Scientist: The target is [ribosomal protein bS18]-alanine N-acetyltransferase from an Oscillospiraceae bacterium: MIEFVLMEKRHLDGLVKVEEECFNSGYAKNTFEKELENKIAVYFVAEEADEVLGYAGMWNICGSADIMNVGVLKKNRCMGIAQKLLFVIEDYCRRNNVFEINLEVRKSNIPARNLYKKLGYNEIDVRKGYYDGKEDAVIMKKILTGDEK

The starting antibody Fv, with heavy (HC) and light (LC) chains each numbered sequentially, is: VH: DVQLQESGPSLVKPSQTLSLTCSVTGDSITRHGWSWIRKFPGNRLEYMGYVVSEENIYYNPSLKSRISITRDTSKNQYYLDLNSVTTEDTATYYCANHSFQYWGQGTLVTVSA VL: DIVLTQSPATLSVTPGNSVSLSCRASQSVYQALHWYQQKSHESPRLLIKFASTRMSGIPSRFSGSGSGTDFTLSINSVETEDFGMYFCQQVAEFPMTFGGGTKLEIK

Folding the sequences together gives this model.
């Protein structure tokens, strides 16, 4: 059974593994340790039998959330884990007076852009050269004002 | 394109209430959070607070209970009321959206006897 | 409140040269720091959000770096339109706070 829980210190080794596989950028373990103490940060972990399958994290900037990363191990993709992580983040935001969620996604990442659109995110801007000076980011936003029907 | 414009008096007497309006065009104010910022003489900036809805409002503690930020969705406007002003409230007042991407042009308010 | 200290207070530069502006926080704000430009009689213009993310429409000669307590705004090959005030802002916790500014002026 896959569970979706707040990030804890016990998850750090698994989170480093997900980060290395998904982003090839290699977050140091102490970066996640510092995020545990960051008052604006909220991270959710998808886990099964003490194995970290994926994670999503955000920063709550005075009621405006920014998704920092969403990563799922390759072997666990296509199981709806990313969608469930985003749902858990959204549920958290609605319960904690967050009125909007923002994210950046590679322009070429059509599957992710389509997922976010299905979840109610709208494309609002393009940030040129965001990814290593080479690829543009699409900026997407979802409004959580409670006026949605 | 979202555009913001401040309006209100340029001169307010001490002990009175400073009242400003921000008129928003290009989108509905219900789709964003909205902030007030002021800049004092000497180029010091202060974040004053925000409104999203009547149930989601923040005020900088430095302004204590003197500040009120409200909105009127039918007019697409939001407002700043600052009570019991002193000469130290003389500043240029800005409205901005909560991501700080869109700003009004600013309005100078002088508090003087 | 988190205090942001900007240095230098004034920076004189000949157009075409490069400069770096410093912002130091009294405690860690991680990457939750914004940079603004403000010219005379204009509103602040958001240049860089979250330490290093350049806003749409901002020239590539502007870049931001740093995390934690020490942040830098760099301007490569300063142009005459770049002169004005520069502010940093932390958005890590309420109340959000601004630095005292750096004035960039022609030498």
């Amino acid at each position: 059974m896959i569970e979706f829980v707040l990030m804890e210190k016990r998850h750090l080794d698994g989170l480093v593994k997900v980060e290395e596989e998904c982003f090839n950028s290699g977050y140091a373990k102490n970066t996640f340790e510092k995020e545990l103490e960051n008052k604006i940060a909220v991270y959710f972990v998808a886990e099964e039998a003490d194995e970290v399958l994926g994670y999503a994290g955000m920063w709550n900037i005075c009621g405006s959330a920014d998704i920092m990363n969403v990563g799922v191990l390759k072997k666990n993709r296509c199981m709806g884990i990313a969608q469930k992580l985003l749902f858990v983040i959204e549920d958290y935001c609605r319960r904690n007076n967050v009125f909007e969620i923002n994210l950046e996604v590679r322009k070429s990442n059509i599957p992710a852009r389509n997922l976010y659109k299905k979840l109610g995110y709208n494309e609002i801007d393009v940030r040129k050269g965001y990814y290593d000076g080479k690829e543009d980011a699409v900026i997407m936003k979802k409004i959580l004002t409670g006026d949605e029907k | 394109d979202v555009q913001l414009q401040e309006s209100g008096p340029s001169l307010v007497k001490p002990s009175q209430t400073l009242s400003l309006t921000c008129s928003v065009t290009g989108d509905s104010i219900t789709r964003h959070g909205w902030s007030w910022i002021r800049k004092f003489p000497g180029n010091r900036l202060e974040y004053m607070g925000y409104v999203v809805s009547e149930e989601n409002i923040y005020y900088n503690p430095s302004l204590k209970s003197r500040i009120s930020i409200t909105r009127d969705t039918s007019k697409n406007q939001y407002y700043l009321d600052l009570n019991s002003v002193t000469t130290e409230d003389t500043a240029t007042y800005y409205c901005a959206n909560h991501s700080f991407q869109y700003w009004g042009q600013g309005t100078l308010v002088t508090v003087s006897a | 409140d988190i205090v942001l200290t900007q240095s230098p207070a004034t920076l004189s530069v000949t157009p075409g040269n490069s400069v770096s502006l410093s912002c130091r926080a009294s405690q860690s704000v991680y990457q939750a720091l914004h940079w603004y430009q403000q010219k005379s009689h204009e509103s602040p213009r958001l240049l860089i959000k979250f330490a290093s993310t350049r806003m749409s429409g901002i020239p590539s000669r502007f870049s931001g770096s740093g995390s934690g307590t020490d942040f830098t705004l760099s301007i490569n090959s300063v142009e005459t339109e770049d002169f004005g005030m520069y502010f940093c802002q932390q958005v890590a916790e309420f109340p959000m706070t601004f630095g005292g500014g750096t004035k960039l002026e022609i030498k």

Colleague: Every structure and effect on binding here comes from a computational prediction, not a measurement.

Scientist: What do LC Arg54Gln and Ala92Gln do?

Colleague: They are predicted to weaken binding greatly. LC Arg54 in CDR-L2 has no stable contact, and LC Ala92 in CDR-L3 only grazes target Ile40. The variant cannot be docked reliably, and those sparse contacts don't explain why.

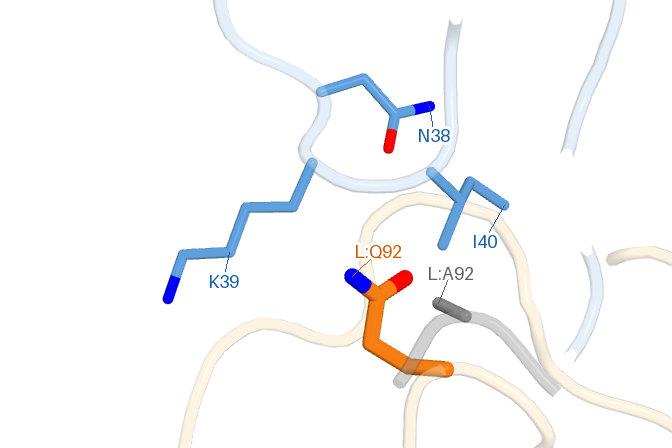
LC Ala92Gln near target Asn38, Lys39 and Ile40, with the old side chain gray, the new one orange and target residues blue. Throughout, dashed lines are the polar contacts of just the one model drawn; the description keeps to bonds found in a majority of the models.

Scientist: And HC Arg31Leu with LC Ala92Val, Glu93Trp and Met96Val?

Colleague: Again, binding is predicted to weaken sharply, with no dependable placement. HC Arg31 and LC Ala92 only brush the target, but LC Glu93 forms a salt bridge with target Lys39 and LC Met96 rests on Cys62. Removing that charge and shortening the methionine may both matter.

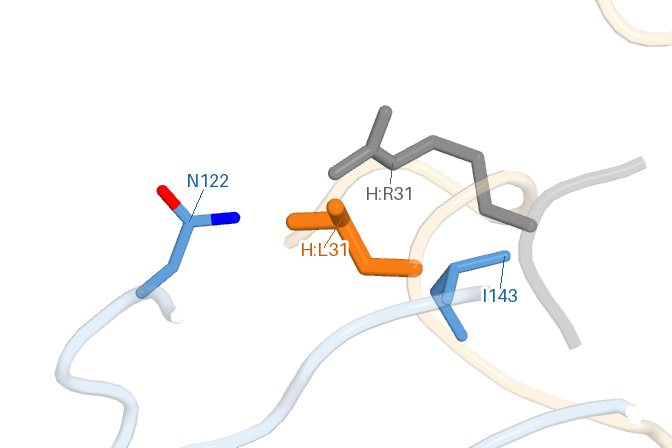
HC Arg31Leu near target Asn122 and Ile143.

Scientist: What about HC His32Gln and Ser99Lys?

Colleague: This pair is predicted to strengthen binding and becomes the current lead. HC Ser99 in CDR-H3 has no lasting contact, whereas the long, positive lysine reaches target Asp66 in a strand and forms a salt bridge. In CDR-H1, histidine grazes target Lys141, and glutamine also brushes Glu100 and Ile143. The bridge is the likelier cause, though the edits come together.

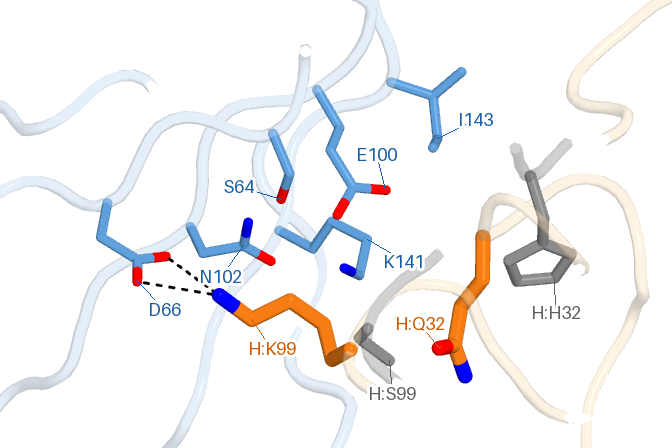
HC Ser99Lys and His32Gln with target Asp66, Glu100, Lys141 and Ile143.

Scientist: How do HC Gly33Ala, Lys99Asn and Tyr102Trp fare with LC Gln31Met?

Colleague: They are predicted to weaken binding. HC Ala33 adds packing against target Phe99, but three polar links vanish: HC Lys99's salt bridge to target Asp66, HC Tyr102's hydrogen bond to target Asp125, and LC Gln31's to target Asn38. Those losses plausibly outweigh one added methyl group.

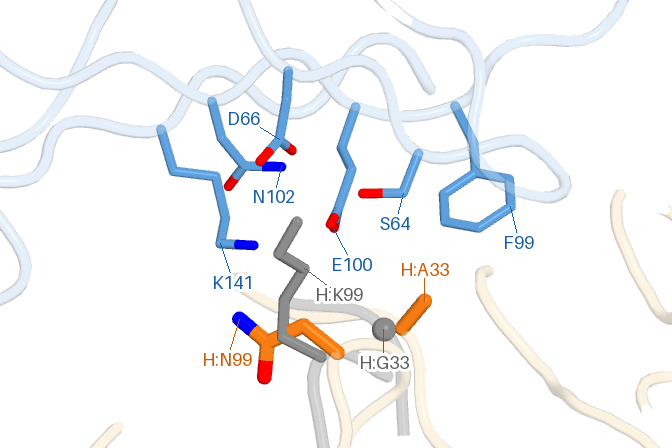
HC Lys99Asn and Gly33Ala with target Asp66, Phe99 and Lys141.

Scientist: What happens with LC Gln31Glu and Phe94Asn?

Colleague: Binding is predicted to strengthen, making this the current lead. In CDR-L1, glutamate still lies against target Trp59 but loses glutamine's hydrogen bond to Asn38. In CDR-L3, the smaller, polar asparagine meets target Cys62 as phenylalanine does. The contacts don't account for the gain.

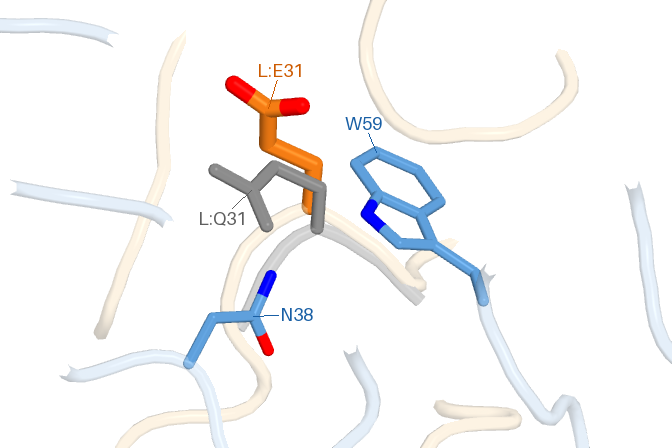
LC Gln31Glu beside target Asn38 and Trp59.

Scientist: Next, HC Lys99His and LC Tyr30Asp?

Colleague: The pair is predicted to weaken binding severely, leaving no credible complex. Histidine is shorter than lysine and mostly neutral, so probably a poor partner for target Asp66. Aspartate removes the CDR-L1 ring that covers the target's Asn38, Lys39 and Ile40 loop.

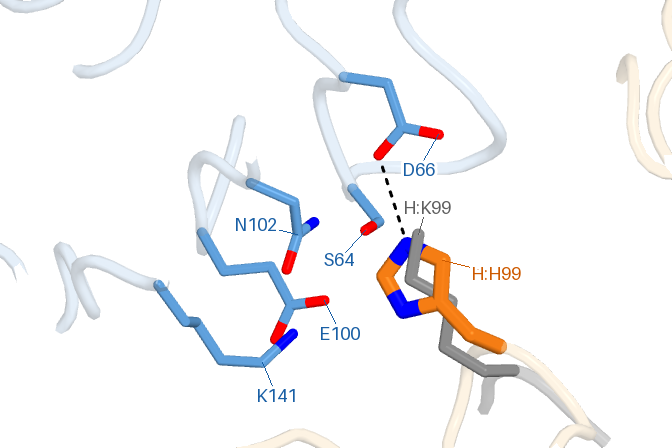
HC Lys99His near target Ser64, Asp66 and Glu100.

Scientist: And HC Ser53Lys, Asn56Ala, His98Asn and Lys99Phe?

Colleague: These are predicted to weaken binding greatly, and the variant's position is uncertain. In the current lead, HC Ser53 skims target Thr145 and Asp147, HC Asn56 and His98 flank target Phe99, and HC His98 hydrogen-bonds to the target's Cys62 backbone. Phenylalanine also cannot replace lysine's salt bridge, so several supports may go at once.

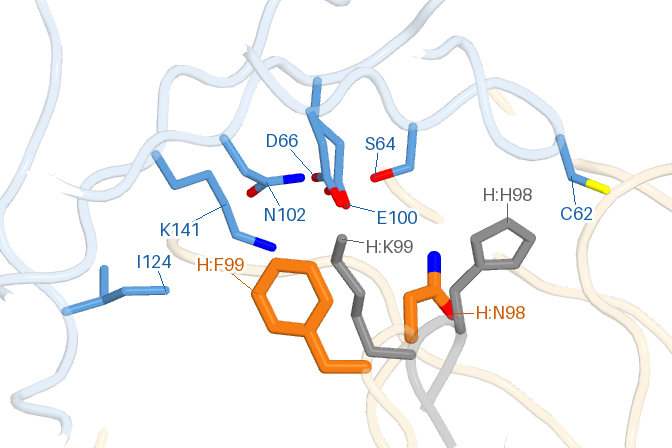
HC Lys99Phe and His98Asn near target Cys62, Asp66 and Glu100.

Scientist: What of HC Lys99Trp with LC Tyr30Ser?

Colleague: Binding is predicted to weaken drastically, again without a trustworthy arrangement. Tryptophan offers bulk but no charge for target Asp66, and serine is probably too small to cover the target loop as tyrosine does.

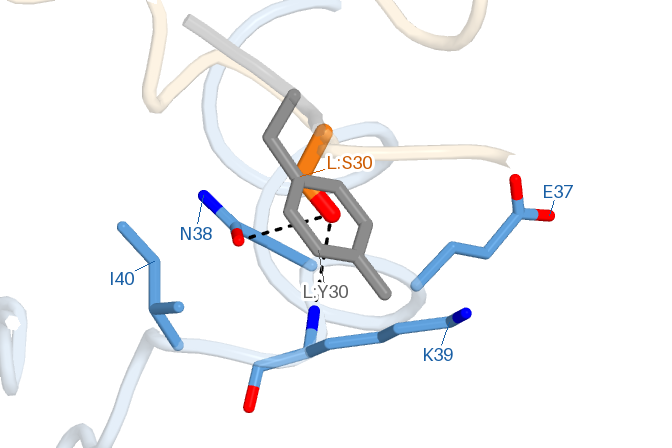
LC Tyr30Ser beside target Asn38, Lys39 and Ile40.

Scientist: How about HC Lys99Thr and LC Glu31Gln?

Colleague: They are predicted to weaken binding considerably. Threonine loses the bridge to target Asp66 and only brushes nearby residues. LC Gln31 regains its hydrogen bond to target Asn38, and HC Gly33 and Tyr102 pick up others, but these apparently don't compensate.

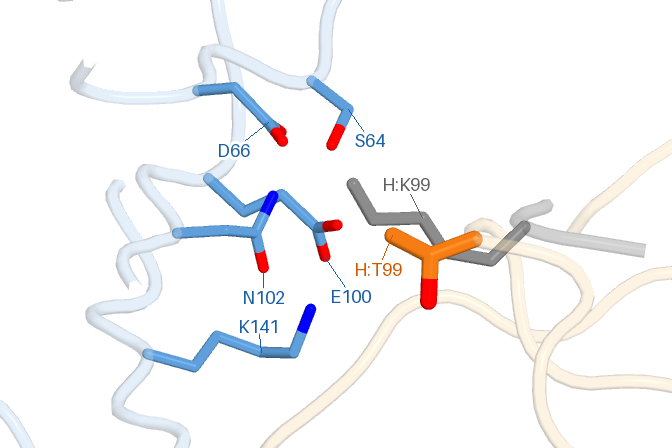
HC Lys99Thr among target Ser64, Asp66, Glu100, Asn102 and Lys141.

Scientist: What do HC Gly33Ser and Ser53Asp change?

Colleague: Predicted binding is essentially unchanged, so the current lead stays. HC Ser33 hydrogen-bonds to target Glu100, HC Asp53 to target Thr145, and HC Tyr102 to target Asp125. However, HC His98 loses its bond to the target's Cys62 backbone, and LC Glu31 sits near the like-charged target Glu35. Gains and costs may cancel.

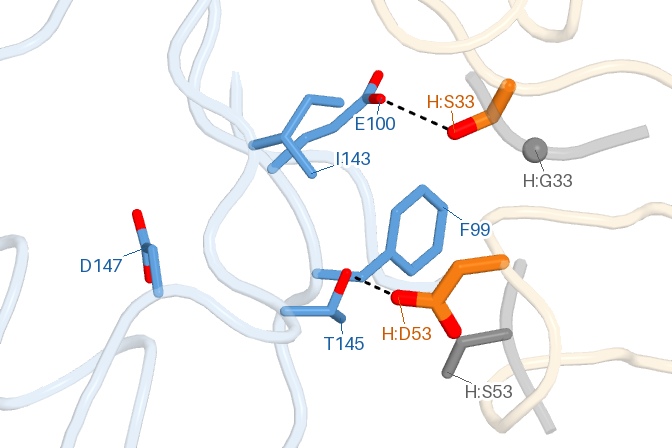
HC Gly33Ser and Ser53Asp with target Phe99, Glu100 and Thr145.

Scientist: And HC Tyr50Gly and Ser53Asn with LC Ser56Asp and Glu93Phe?

Colleague: The set is predicted to weaken binding greatly, with no reliable docking. HC Tyr50 in CDR-H2 presses on target Phe99, and glycine removes that entire side chain. It is the natural suspect, since the other three positions have little or no contact in the current lead.

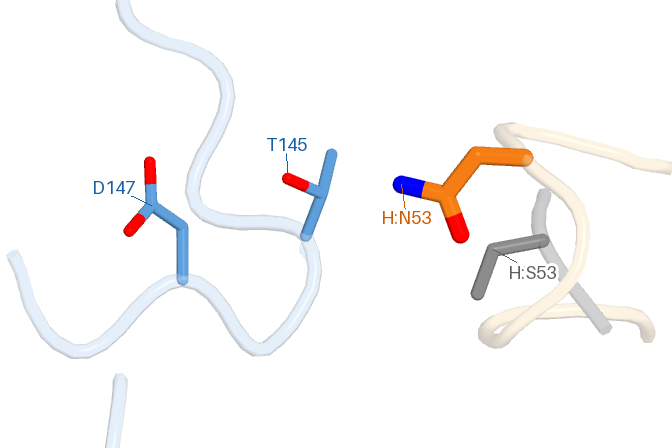
HC Ser53Asn near target Thr145 and Asp147.

Scientist: What about LC Glu31Gln and Met96Leu?

Colleague: Together they are predicted to weaken binding substantially. Glutamine stays against target Trp59, but branched leucine only grazes Cys62, where flexible methionine fits closely. HC Tyr50 also loses contact with target Phe99. Looser packing could explain it, though the glutamine may contribute.

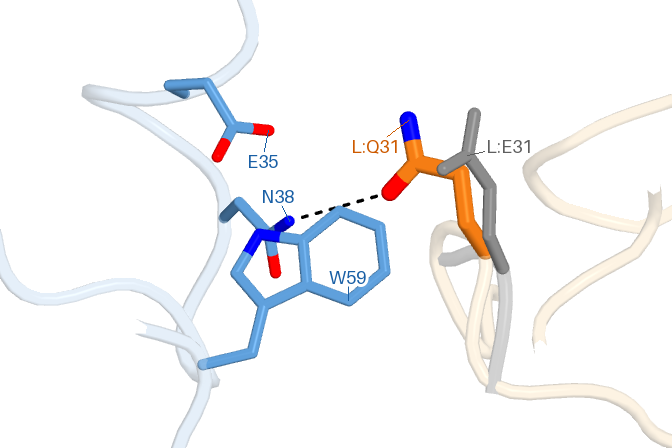
LC Glu31Gln with target Glu35, Asn38 and Trp59.

Scientist: How do HC Gly33Ala, Ser53Thr and Asn56Thr do with LC Thr53Ile?

Colleague: They are predicted to strengthen binding, and all four pass into the current lead. HC Ala33 nestles against target Phe99, which glycine only skims, and HC Thr56 keeps that ring contact while adding target Thr145. HC Thr53 grazes target Thr145, and LC Ile53 newly brushes target Tyr130. HC Arg31 gains a hydrogen bond to the target's Glu123 backbone and HC Tyr102 one to target Asp125, although HC His98 loses its backbone bond and LC Glu31 nears target Glu35. Small nonpolar additions seem to suit this aromatic patch, but no edit is isolated.

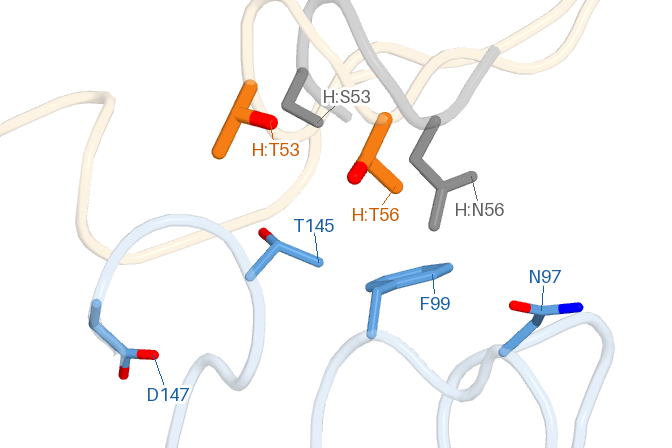
HC Asn56Thr and Ser53Thr near target Phe99, Thr145 and Asp147.

Scientist: What is the effect of HC Tyr50Arg and LC Tyr30Phe?

Colleague: Binding is predicted to weaken markedly. Arginine still meets target Phe99, and phenylalanine still covers the target loop. Yet HC Thr56 leaves target Phe99, LC Lys49 loses a salt bridge with target Glu104, and LC Phe50 leaves target Asp66. A charged residue beside the hydrophobic ring may unsettle the wider interface.

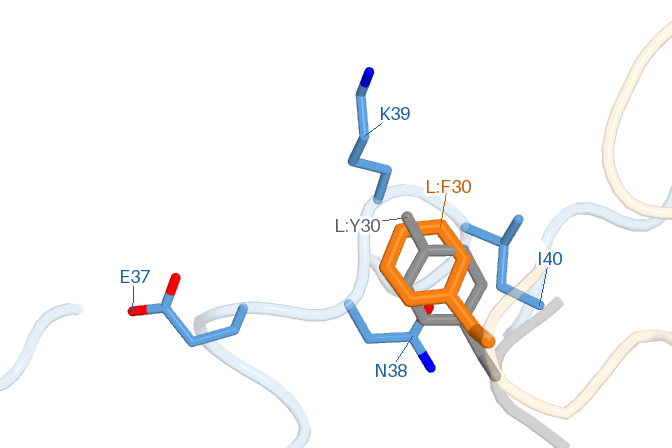
LC Tyr30Phe against target Asn38, Lys39 and Ile40.

Scientist: And HC Ser28Arg with Glu55Asp?

Colleague: These are predicted to leave binding about the same and are not kept. Neither position, in CDR-H1 and CDR-H2 respectively, holds a target contact before or after.

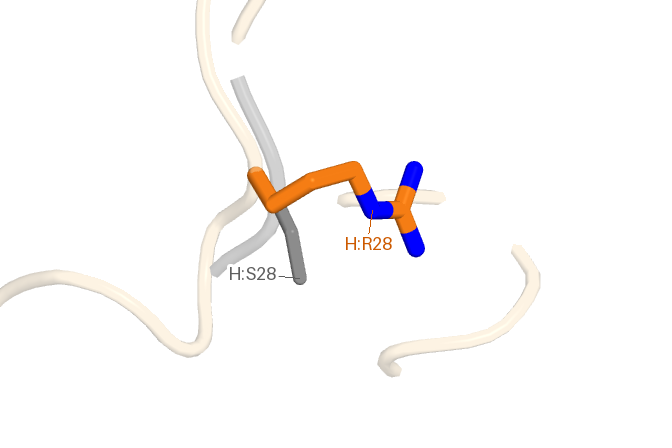
HC Ser28Arg, with no target residue close enough to draw.

Scientist: What about HC Tyr50Arg with LC Tyr30Glu?

Colleague: That combination is predicted to weaken binding. Glutamate keeps the loop contacts and adds a hydrogen bond to the target's Lys39 backbone. Arginine stays on target Phe99, but HC Thr56 again slips off it. The drop is smaller than with LC Phe30, suggesting that a polar group helps beside this loop.

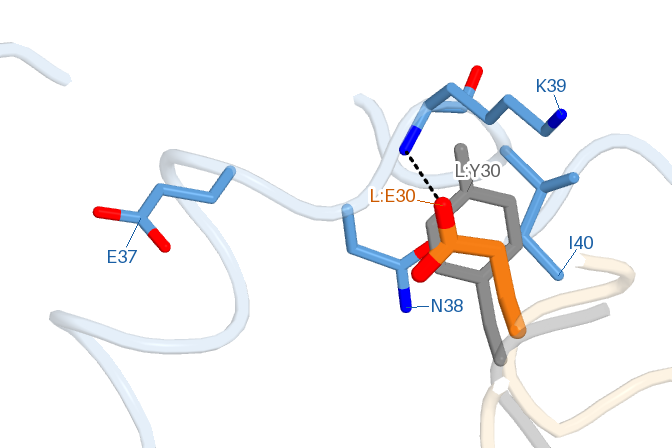
LC Tyr30Glu beside target Asn38, Lys39 and Ile40.

Scientist: And LC Glu31Asn, Phe50Tyr, Ser56Asn and Val91Tyr?

Colleague: They are predicted to weaken binding greatly. LC Tyr50 adds a hydrogen bond to target Asp66, and LC Tyr91 stays on target Ile61. But the shorter LC Asn31 only grazes target Trp59, and LC Asn56 gives up serine's packing on target Arg127 and hydrogen bond to the Lys128 backbone. HC Thr56 also leaves target Phe99, so the overall fit appears looser.

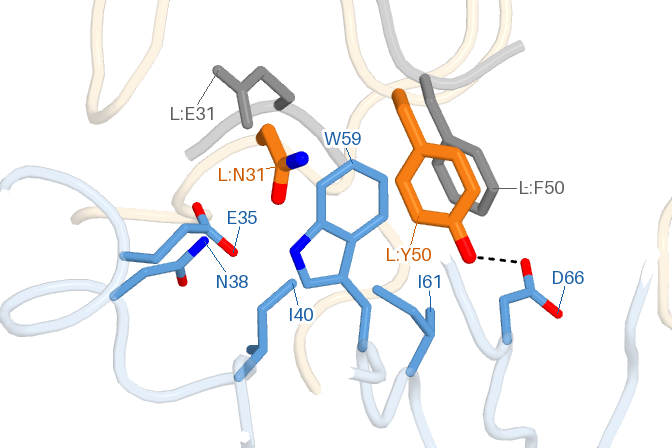
LC Phe50Tyr and Glu31Asn near target Glu35, Trp59, Ile61 and Asp66.

Scientist: Which design comes out best overall?

Colleague: The one carrying HC His32Gln, Gly33Ala, Ser53Thr, Asn56Thr and Ser99Lys, plus LC Gln31Glu, Thr53Ile and Phe94Asn. It is predicted to bind far more strongly than the start, with moderate confidence in its interface: VH: DVQLQESGPSLVKPSQTLSLTCSVTGDSITRQAWSWIRKFPGNRLEYMGYVVTEETIYYNPSLKSRISITRDTSKNQYYLDLNSVTTEDTATYYCANHKFQYWGQGTLVTVSA VL: DIVLTQSPATLSVTPGNSVSLSCRASQSVYEALHWYQQKSHESPRLLIKFASIRMSGIPSRFSGSGSGTDFTLSINSVETEDFGMYFCQQVAENPMTFGGGTKLEIK

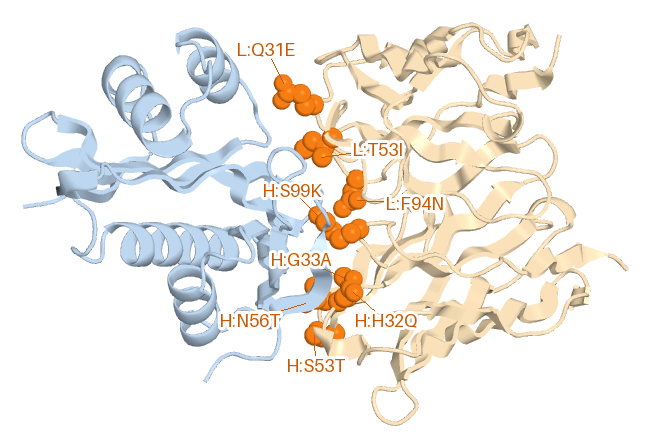
The final complex, with the target pale blue, the binder pale orange and side chains that differ from the start as orange spheres.

Scientist: So what does this target want from a binder?

Colleague: The predictions favor a long, positive side chain at HC 99 facing target Asp66, with LC Lys49 pairing with target Glu104. They favor enclosing target Phe99 with aromatic and compact residues: HC Tyr50, His98, Ala33, Val52 and Thr56. On the light chain, they favor Tyr30 over the target's Asn38 to Ile40 loop, Glu31 against target Trp59, Phe50 and Val91 on target Ile61, and Met96 on target Cys62. Hydrogen bonds from HC Arg31, HC Tyr102 and LC Ser56 secure the target stretch from Glu123 to Lys128.

Since edits always come in groups, these preferences are inferences. The predictions argue against replacing HC Lys99 with neutral residues, putting glycine or arginine at HC 50, or trading close packing for extra hydrogen bonds.